The starting design is a nanobody docked against a bacterial lipoyl-binding domain-containing protein.

Target: MSLIEVRVTFQTFEAEKAEAKFKVLKILVSAGQHVRKDEALFEIETEKATFDFESPADGAVKEIFLKEDPEQEHPHGTTFCTIEVSP

Starting nanobody: QVQLQESGGGLVQAGGSLRLSCAASGTSGKIYDMGWYRQAPGKERELVAGINKFLFADYADSVKSRFTISRDNAKNTVYLQMNSLKPEDTAVYYCAARLGSDLKTIYWGQGTQVTVSS

Folding the sequences together gives this model.
Amino acid sequence: MSLIEVRVTFQTFEAEKAEAKFKVLKILVSAGQHVRKDEALFEIETEKATFDFESPADGAVKEIFLKEDPEQEHPHGTTFCTIEVSP
Amino acid sequence: QVQLQESGGGLVQAGGSLRLSCAASGTSGKIYDMGWYRQAPGKERELVAGINKFLFADYADSVKSRFTISRDNAKNTVYLQMNSLKPEDTAVYYCAARLGSDLKTIYWGQGTQVTVSS
């Protein structure tokens, strides 16, 4: 078993948007919940718009580090949660 | 398998404009970013412009202010508006895409020729 971090990144192919920030509007999952690859985990707001952020893998949500808070900004690269992936 | 279909290339005089389109299909996965690379004869393939699903865009310095990338998420389609074209913009333009679940793999289109005559 391994843990992966679900990090919120805004990079493009060869560029990193290190100045970008996000807010967590809605958390769609709970610790212990099984998720599938591409399943929406939480809703974010950026300077561009509101988007769903999806799981990179199948697995179980282990720990969620962020809370729903429409006034709290988080920087590029902040970890939302960890997912336990079974081999 | 992701399939990318490019269109809009062609021959144009310097100072002119072209609009490239690329539609992605054949995937149940979410597309993270799409973009355009180009390759001129004898040169390495280089990024021209990219745009992610959050609508953050980036451009090569050589095309900044002349090219505009945009994206229609509902159609999984990316567009490149190319204005004020120069002969040095002549290249094969390749659509590129990455899935959010696998950012290490770039899927490529077949390429479309853009030729800018002086």

Numbering runs sequentially along each chain, with no antibody scheme applied. Every structure and effect on binding here comes from computational prediction, and nothing has been measured.

The nanobody sits against a loop and neighboring strands of the target. Its D33, Y37, L47, A96, R98 and I106 gather around the target's F13, while its Y32 and N52 hydrogen bond to the backbone just before that residue. In CDR2, F54, L55 and F56 lie across a surface that includes the target's F10 and F51, and K53 and D58 form salt bridges with the target's E54 and K17, respectively. Edits always refer to nanobody positions, and each mutant is built on the running best and compared with it.

## Mutant 1: G35T/F54L/L55D

G35 in CDR1 only grazes the target's F13. In CDR2, F54 packs against the target's F10, I44, F51 and F53, and L55 against its F51. Together the edits are computed to be strongly unfavorable, so the starting design stays.

No reliable pose emerges, leaving no new contacts to read. Shrinking an aromatic and putting a charge beside a hydrophobic patch could each do harm, but this mutant cannot separate the three edits.

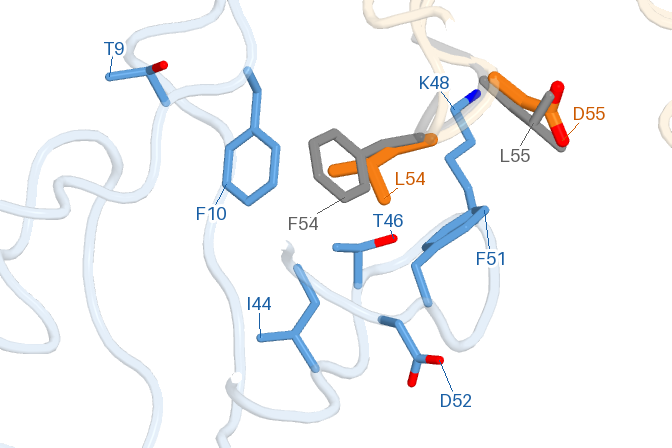
F54L and L55D overlaid on the earlier pose near the target's F10, I44, K48 and F51, with old side chains gray, new ones orange and target residues blue. These views use one predicted model apiece and draw its polar contacts as dashes; the text goes by what most predictions agree on, which may be fewer bonds.

## Mutant 2: A57T

A57 in CDR2 hydrogen bonds through its backbone to the target's K17. Threonine here is computed to be favorable, and A57T enters the running best.

T57 keeps that bond and adds no contact, while the nanobody's D58 loses its packing on the target's A15. The contacts don't explain the gain. Possibly a beta-branched residue steadies the extended backbone here.

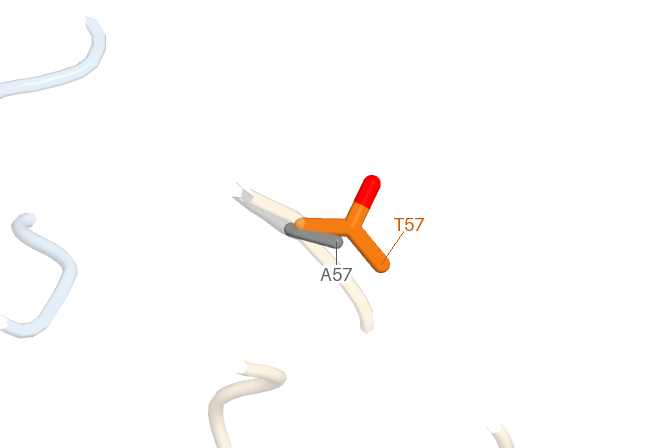
A57T, with no target residue near enough to be drawn.

## Mutant 3: R98Y

In the running best, R98 of CDR3 packs on the target's F13 and hydrogen bonds to the backbone of its T12. The edit is computed to be unfavorable and is dropped.

Y98 still packs on F13 but loses the bond to T12, although the nanobody's D33 gains one to the F13 backbone. Arginine can probably lie along the ring and reach a backbone carbonyl at once, which is harder for a rigid tyrosine.

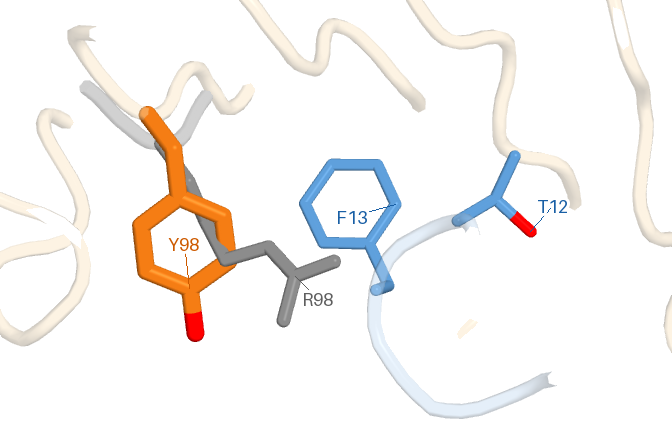
R98Y beside the target's T12 and F13.

## Mutant 4: L103D

L103 in CDR3 just brushes the target's Q11. Swapping it for aspartate is computed to be about neutral, and the running best keeps leucine.

D103 makes no consistent contact with the target, and the nanobody's D33 picks up a bond to the target's F13 backbone. Position 103 is probably exposed enough for water to accommodate the charge.

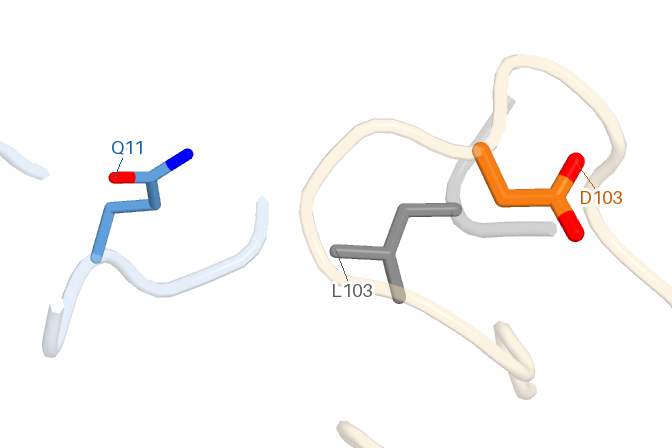
L103D near the target's Q11.

## Mutant 5: L55D

L55 now packs against the target's K48 and F51. On its own, L55D is computed to be strongly unfavorable, and it is discarded.

Again there is no trustworthy pose. Aspartate might seem a good partner for K48, but it removes the nonpolar surface that likely covers F51 and the lysine's hydrocarbon stem. This edit could account for the first mutant's result, though that doesn't clear the other two.

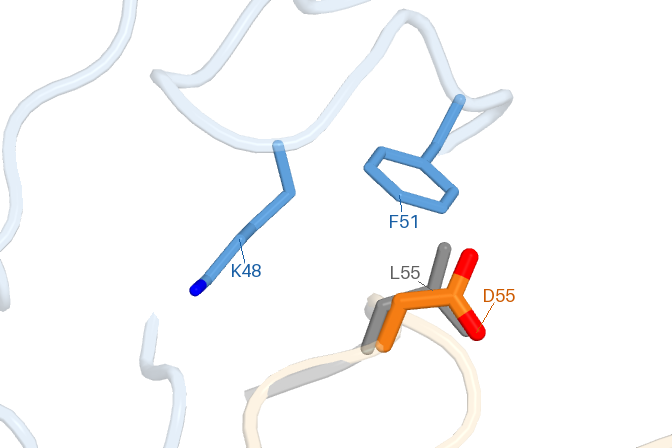
L55D overlaid on the earlier pose, with the target's K48 and F51.

## Mutant 6: G50L

G50 in CDR2 makes only glancing contact with the target's F13. The leucine mutant is computed to be highly unfavorable, so glycine stays.

L50 does pack on the target's F13 and E14, and the nanobody's D33 and N52 gain contacts with the same loop. However, its L47 comes off F13 and its R98 loses the bond to the target's T12 backbone. Glycine likely leaves room that F13 needs, so filling it disturbs the surrounding fit.

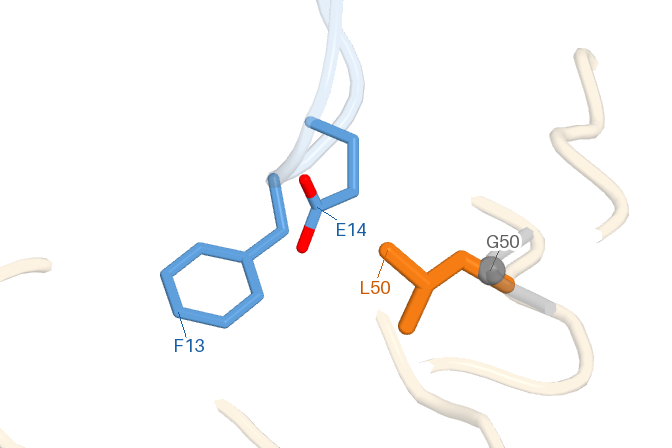
G50L next to the target's F13 and E14.

## Mutant 7: D33H

D33 in CDR1 packs on the target's F13. Histidine in its place is computed to be unfavorable and is not kept.

H33 makes more extensive contact, packing on the target's Q11, T12 and F13 and hydrogen bonding to the backbone of Q11 and T12. Meanwhile, the nanobody's R98 shifts its bond from the T12 backbone to that of F13. The contacts alone don't account for the loss, but the bulky polar ring may compete with R98 for the same stretch of loop.

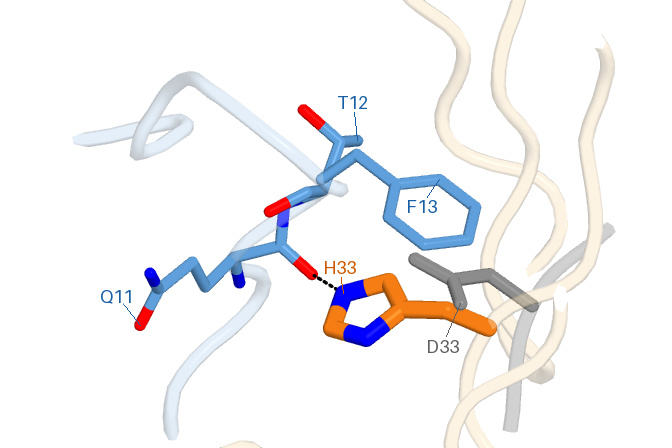
D33H with the target's Q11, T12 and F13.

## Mutant 8: D33V

The same aspartate, lying against the target's F13, now becomes valine. This edit is computed to be favorable, and the running best carries D33V alongside A57T.

V33 packs on the target's T12 and F13, and the nanobody's R98 adds a hydrogen bond to the target's Q11. The gain comes despite K30 losing a salt bridge to the target's E54 and N52 losing its bond to the target's F10 backbone. A compact nonpolar side chain probably suits the edge of a phenyl ring better than a charge does, without the bulk of histidine.

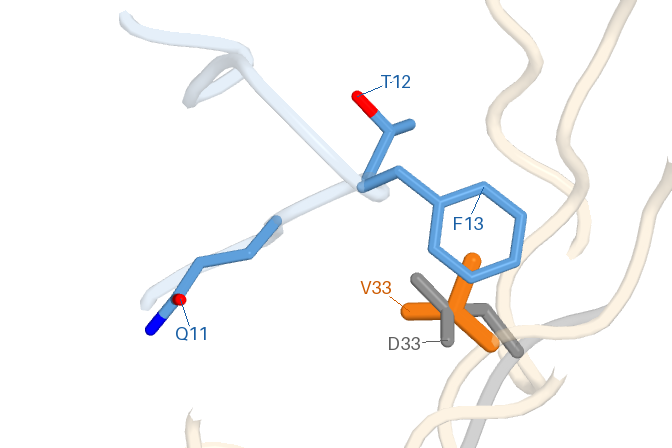
D33V against the target's Q11, T12 and F13.

## Mutant 9: G35F

G35 has only a light touch on the target's F13. Phenylalanine here is computed to be very unfavorable, leaving the running best unchanged.

F35 packs on F13, but the nanobody's V33 and Y37 lose their hold on that ring, and Y37 also loses its hydrogen bond to the target's E14. The nanobody's D58 now touches F13 and its K30 salt bridge returns, evidently without making up the difference. As at position 50, the added side chain seems to occupy space the target needs.

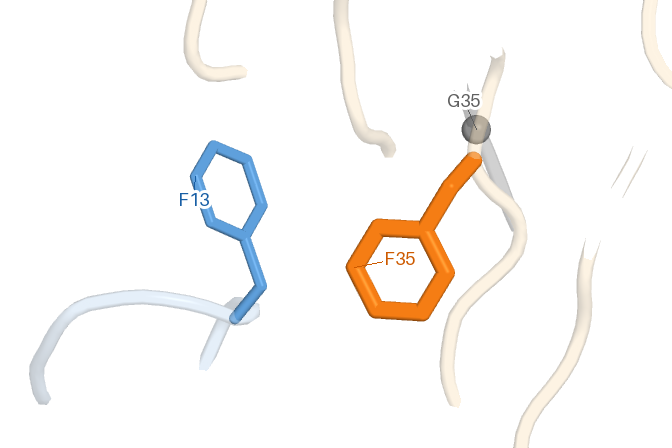
G35F and the target's F13.

## Mutant 10: R98H

R98 now hydrogen bonds to the target's Q11 and T12 backbone while packing on its F13. The histidine mutant is computed to be unfavorable, and arginine remains.

H98 retains only the packing, while the nanobody's L103 settles against Q11. Tyrosine and histidine both keep the ring contact and give up the hydrogen bonding, which suggests that arginine's reach and donor groups are what matter.

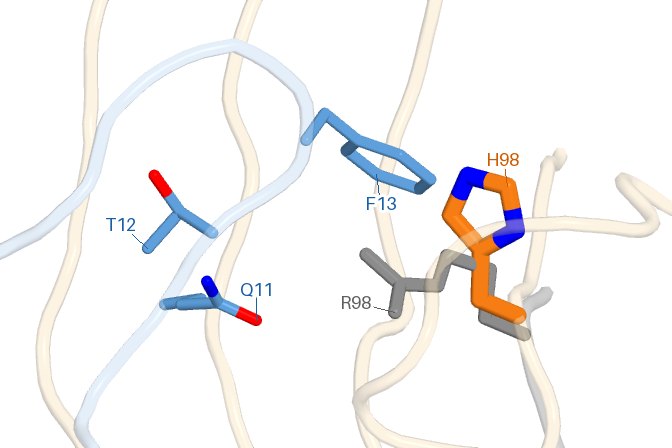
R98H near the target's Q11, T12 and F13.

## Mutant 11: G29S/F54Y/D58E

G29 in CDR1 has no consistent target contact. F54 packs on the target's F10, F51 and F53, and D58 packs against and hydrogen bonds to its T12. The combination is computed to be favorable, and all three edits join the running best.

S29 hydrogen bonds to the target's D38, and Y54 preserves the aromatic packing. E58 keeps the T12 contacts, adds packing on the target's F13 and hydrogen bonds to the backbone of F13 and E14. The nanobody's K30 also regains its salt bridge with the target's E54. Glutamate's extra reach is a plausible contributor, but no single edit can be credited.

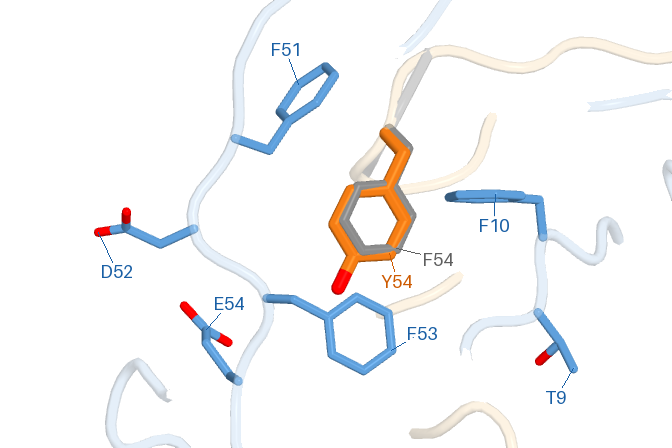
F54Y among the target's F10, F51, F53 and neighboring strand residues.

## Mutant 12: Y54D

Y54 rests on the target's F10, F51 and F53. Replacing it with aspartate is computed to be strongly unfavorable, so tyrosine is retained.

D54 still touches F10 and F51 but no longer reaches F53. The nanobody's L55 comes off the target's K48 and F51, and its Y32 loses a bond to the target's T9 backbone. A short, charged side chain is likely a poor match for this aromatic cluster, particularly with the target's acidic D52 and E54 nearby.

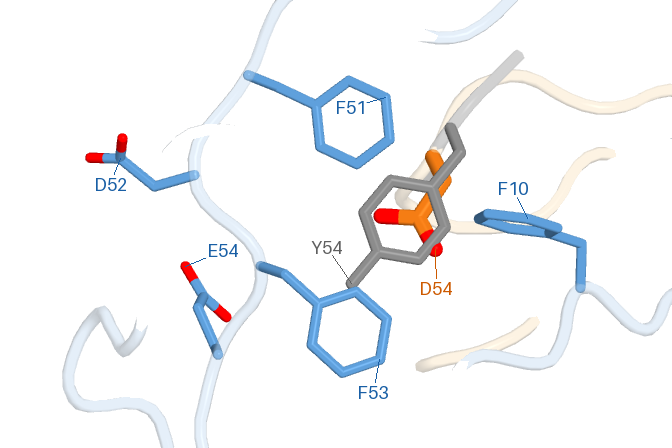
Y54D with the target's F10, F51, D52, F53 and E54.

## Mutant 13: G100S

G100 in CDR3 makes no lasting contact with the target. Adding a serine side chain is computed to be unfavorable, and the edit is left out.

S100 only skims the target's D38. The nanobody's S29 loses its bond to D38, and its R98 loses those to the target's Q11 and T12. Glycine may allow a CDR3 conformation that positions R98, letting it matter without touching the target.

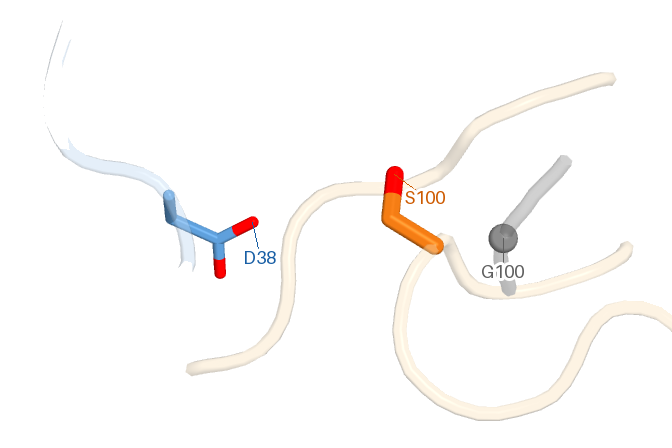
G100S near the target's D38.

## Mutant 14: I31P

I31 in CDR1 has no persistent target contact. Proline is computed to make essentially no difference, and isoleucine stays.

P31 doesn't engage the target either, and the loop apparently tolerates its constrained backbone. The nanobody's E58 gains a bond to the target's A15 backbone, but that also appears with Y54D and G100S, so it says little about the outcome.

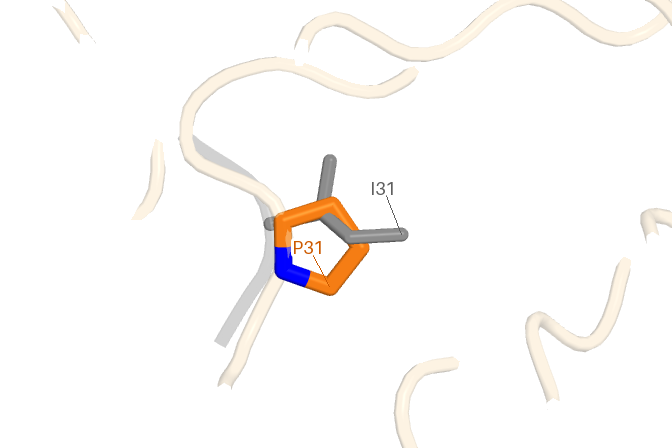
I31P, with no target residue within drawing range.

## Mutant 15: S29P

S29 hydrogen bonds to the target's D38. Its replacement by proline is computed to be roughly neutral, and the running best keeps serine.

P29 has no stable contact, and the nanobody's S101 loses a backbone bond to the target's Q11. Its K30 gains packing on the target's E54, and E58 again reaches the target's A15. The serine's bond therefore looks dispensable, or at least easily offset.

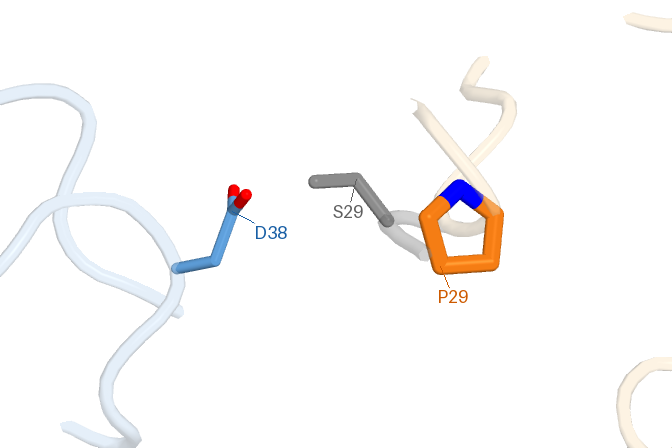
S29P beside the target's D38.

## Mutant 16: L55I

L55 lies against the target's K48 and F51. Exchanging it for its isomer is computed to be sharply unfavorable, so leucine stays.

I55 loses F51 and scarcely reaches K48, and new contacts from the nanobody's N52 and E58 don't compensate. Isoleucine branches closer to the backbone, which may misplace its bulk or strain the CDR2 turn. Hydrophobicity alone appears insufficient.

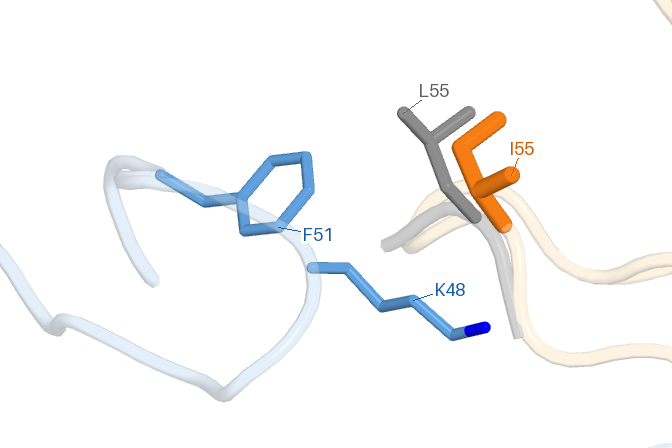
L55I with the target's K48 and F51.

## Mutant 17: L55Y

The same leucine, packed on the target's K48 and F51, now becomes tyrosine. This is computed to be unfavorable, though less so than aspartate or isoleucine, and it is not adopted.

Y55 also misses F51 and only grazes K48. The nanobody's F56 loses packing on the target's E47, and its Y32 loses the bond to the target's T9 backbone. Taken together, the three substitutions suggest a site that selects for leucine's particular shape.

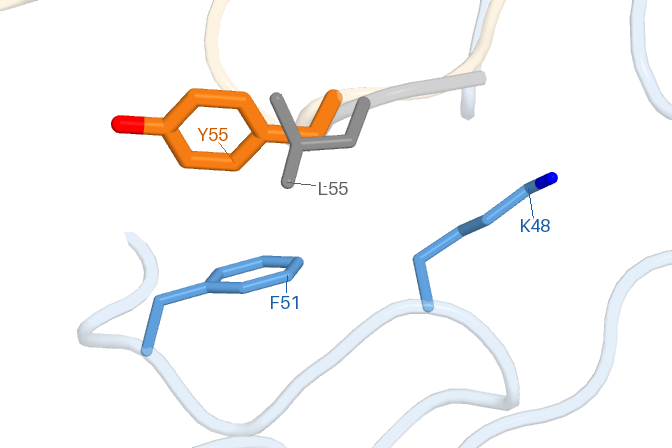
L55Y alongside the target's K48 and F51.

## The best design and what the target wants

The best design overall is mutant 11, carrying G29S/D33V/F54Y/A57T/D58E. It is computed to be far more favorable than the start, although the predicted interface is only moderately confident.

Final nanobody: QVQLQESGGGLVQAGGSLRLSCAASGTSSKIYVMGWYRQAPGKERELVAGINKYLFTEYADSVKSRFTISRDNAKNTVYLQMNSLKPEDTAVYYCAARLGSDLKTIYWGQGTQVTVSS

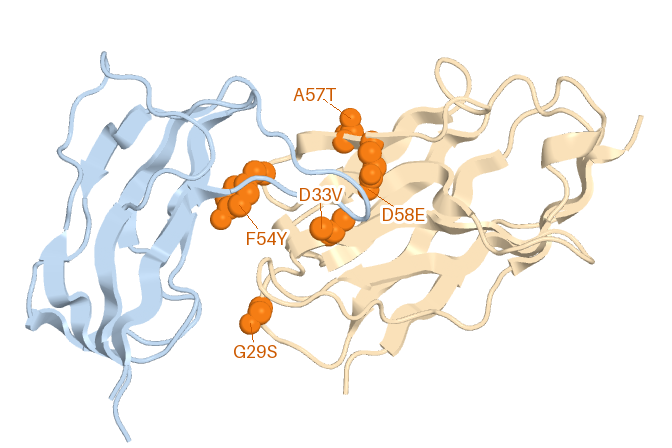
The final complex, with the target pale blue, the nanobody pale orange and side chains that differ from the start as orange spheres.

The predictions favor a binder that holds two regions. Around the target's F13, they favor a compact nonpolar valine at nanobody position 33, glycine at 35 and 50 to leave room, and arginine at 98 to pack on the ring while hydrogen bonding to the loop. Glycine at 100 probably supports that arginine. The nanobody's Y37, L47, A96 and I106 complete the pocket, though none was varied.

On the target's F10, F51 and F53, the predictions favor an aromatic at nanobody position 54, with leucine at 55 covering the target's K48 and F51. The nanobody's F56 and the salt bridges from its K30 and K53 to the target's E54 extend the modelled interface but are untested. Threonine is preferred to alanine at 57 for unclear reasons, and glutamate at 58 is supported only as part of a combination. Positions 29, 31 and 103 tolerate the edits tried.

The predictions weigh against aspartate at 54 or 55, even a conservative swap at 55, rings in place of R98, and bulk at 33, 35 or 50, where a side chain can touch more of the target and still lower predicted binding.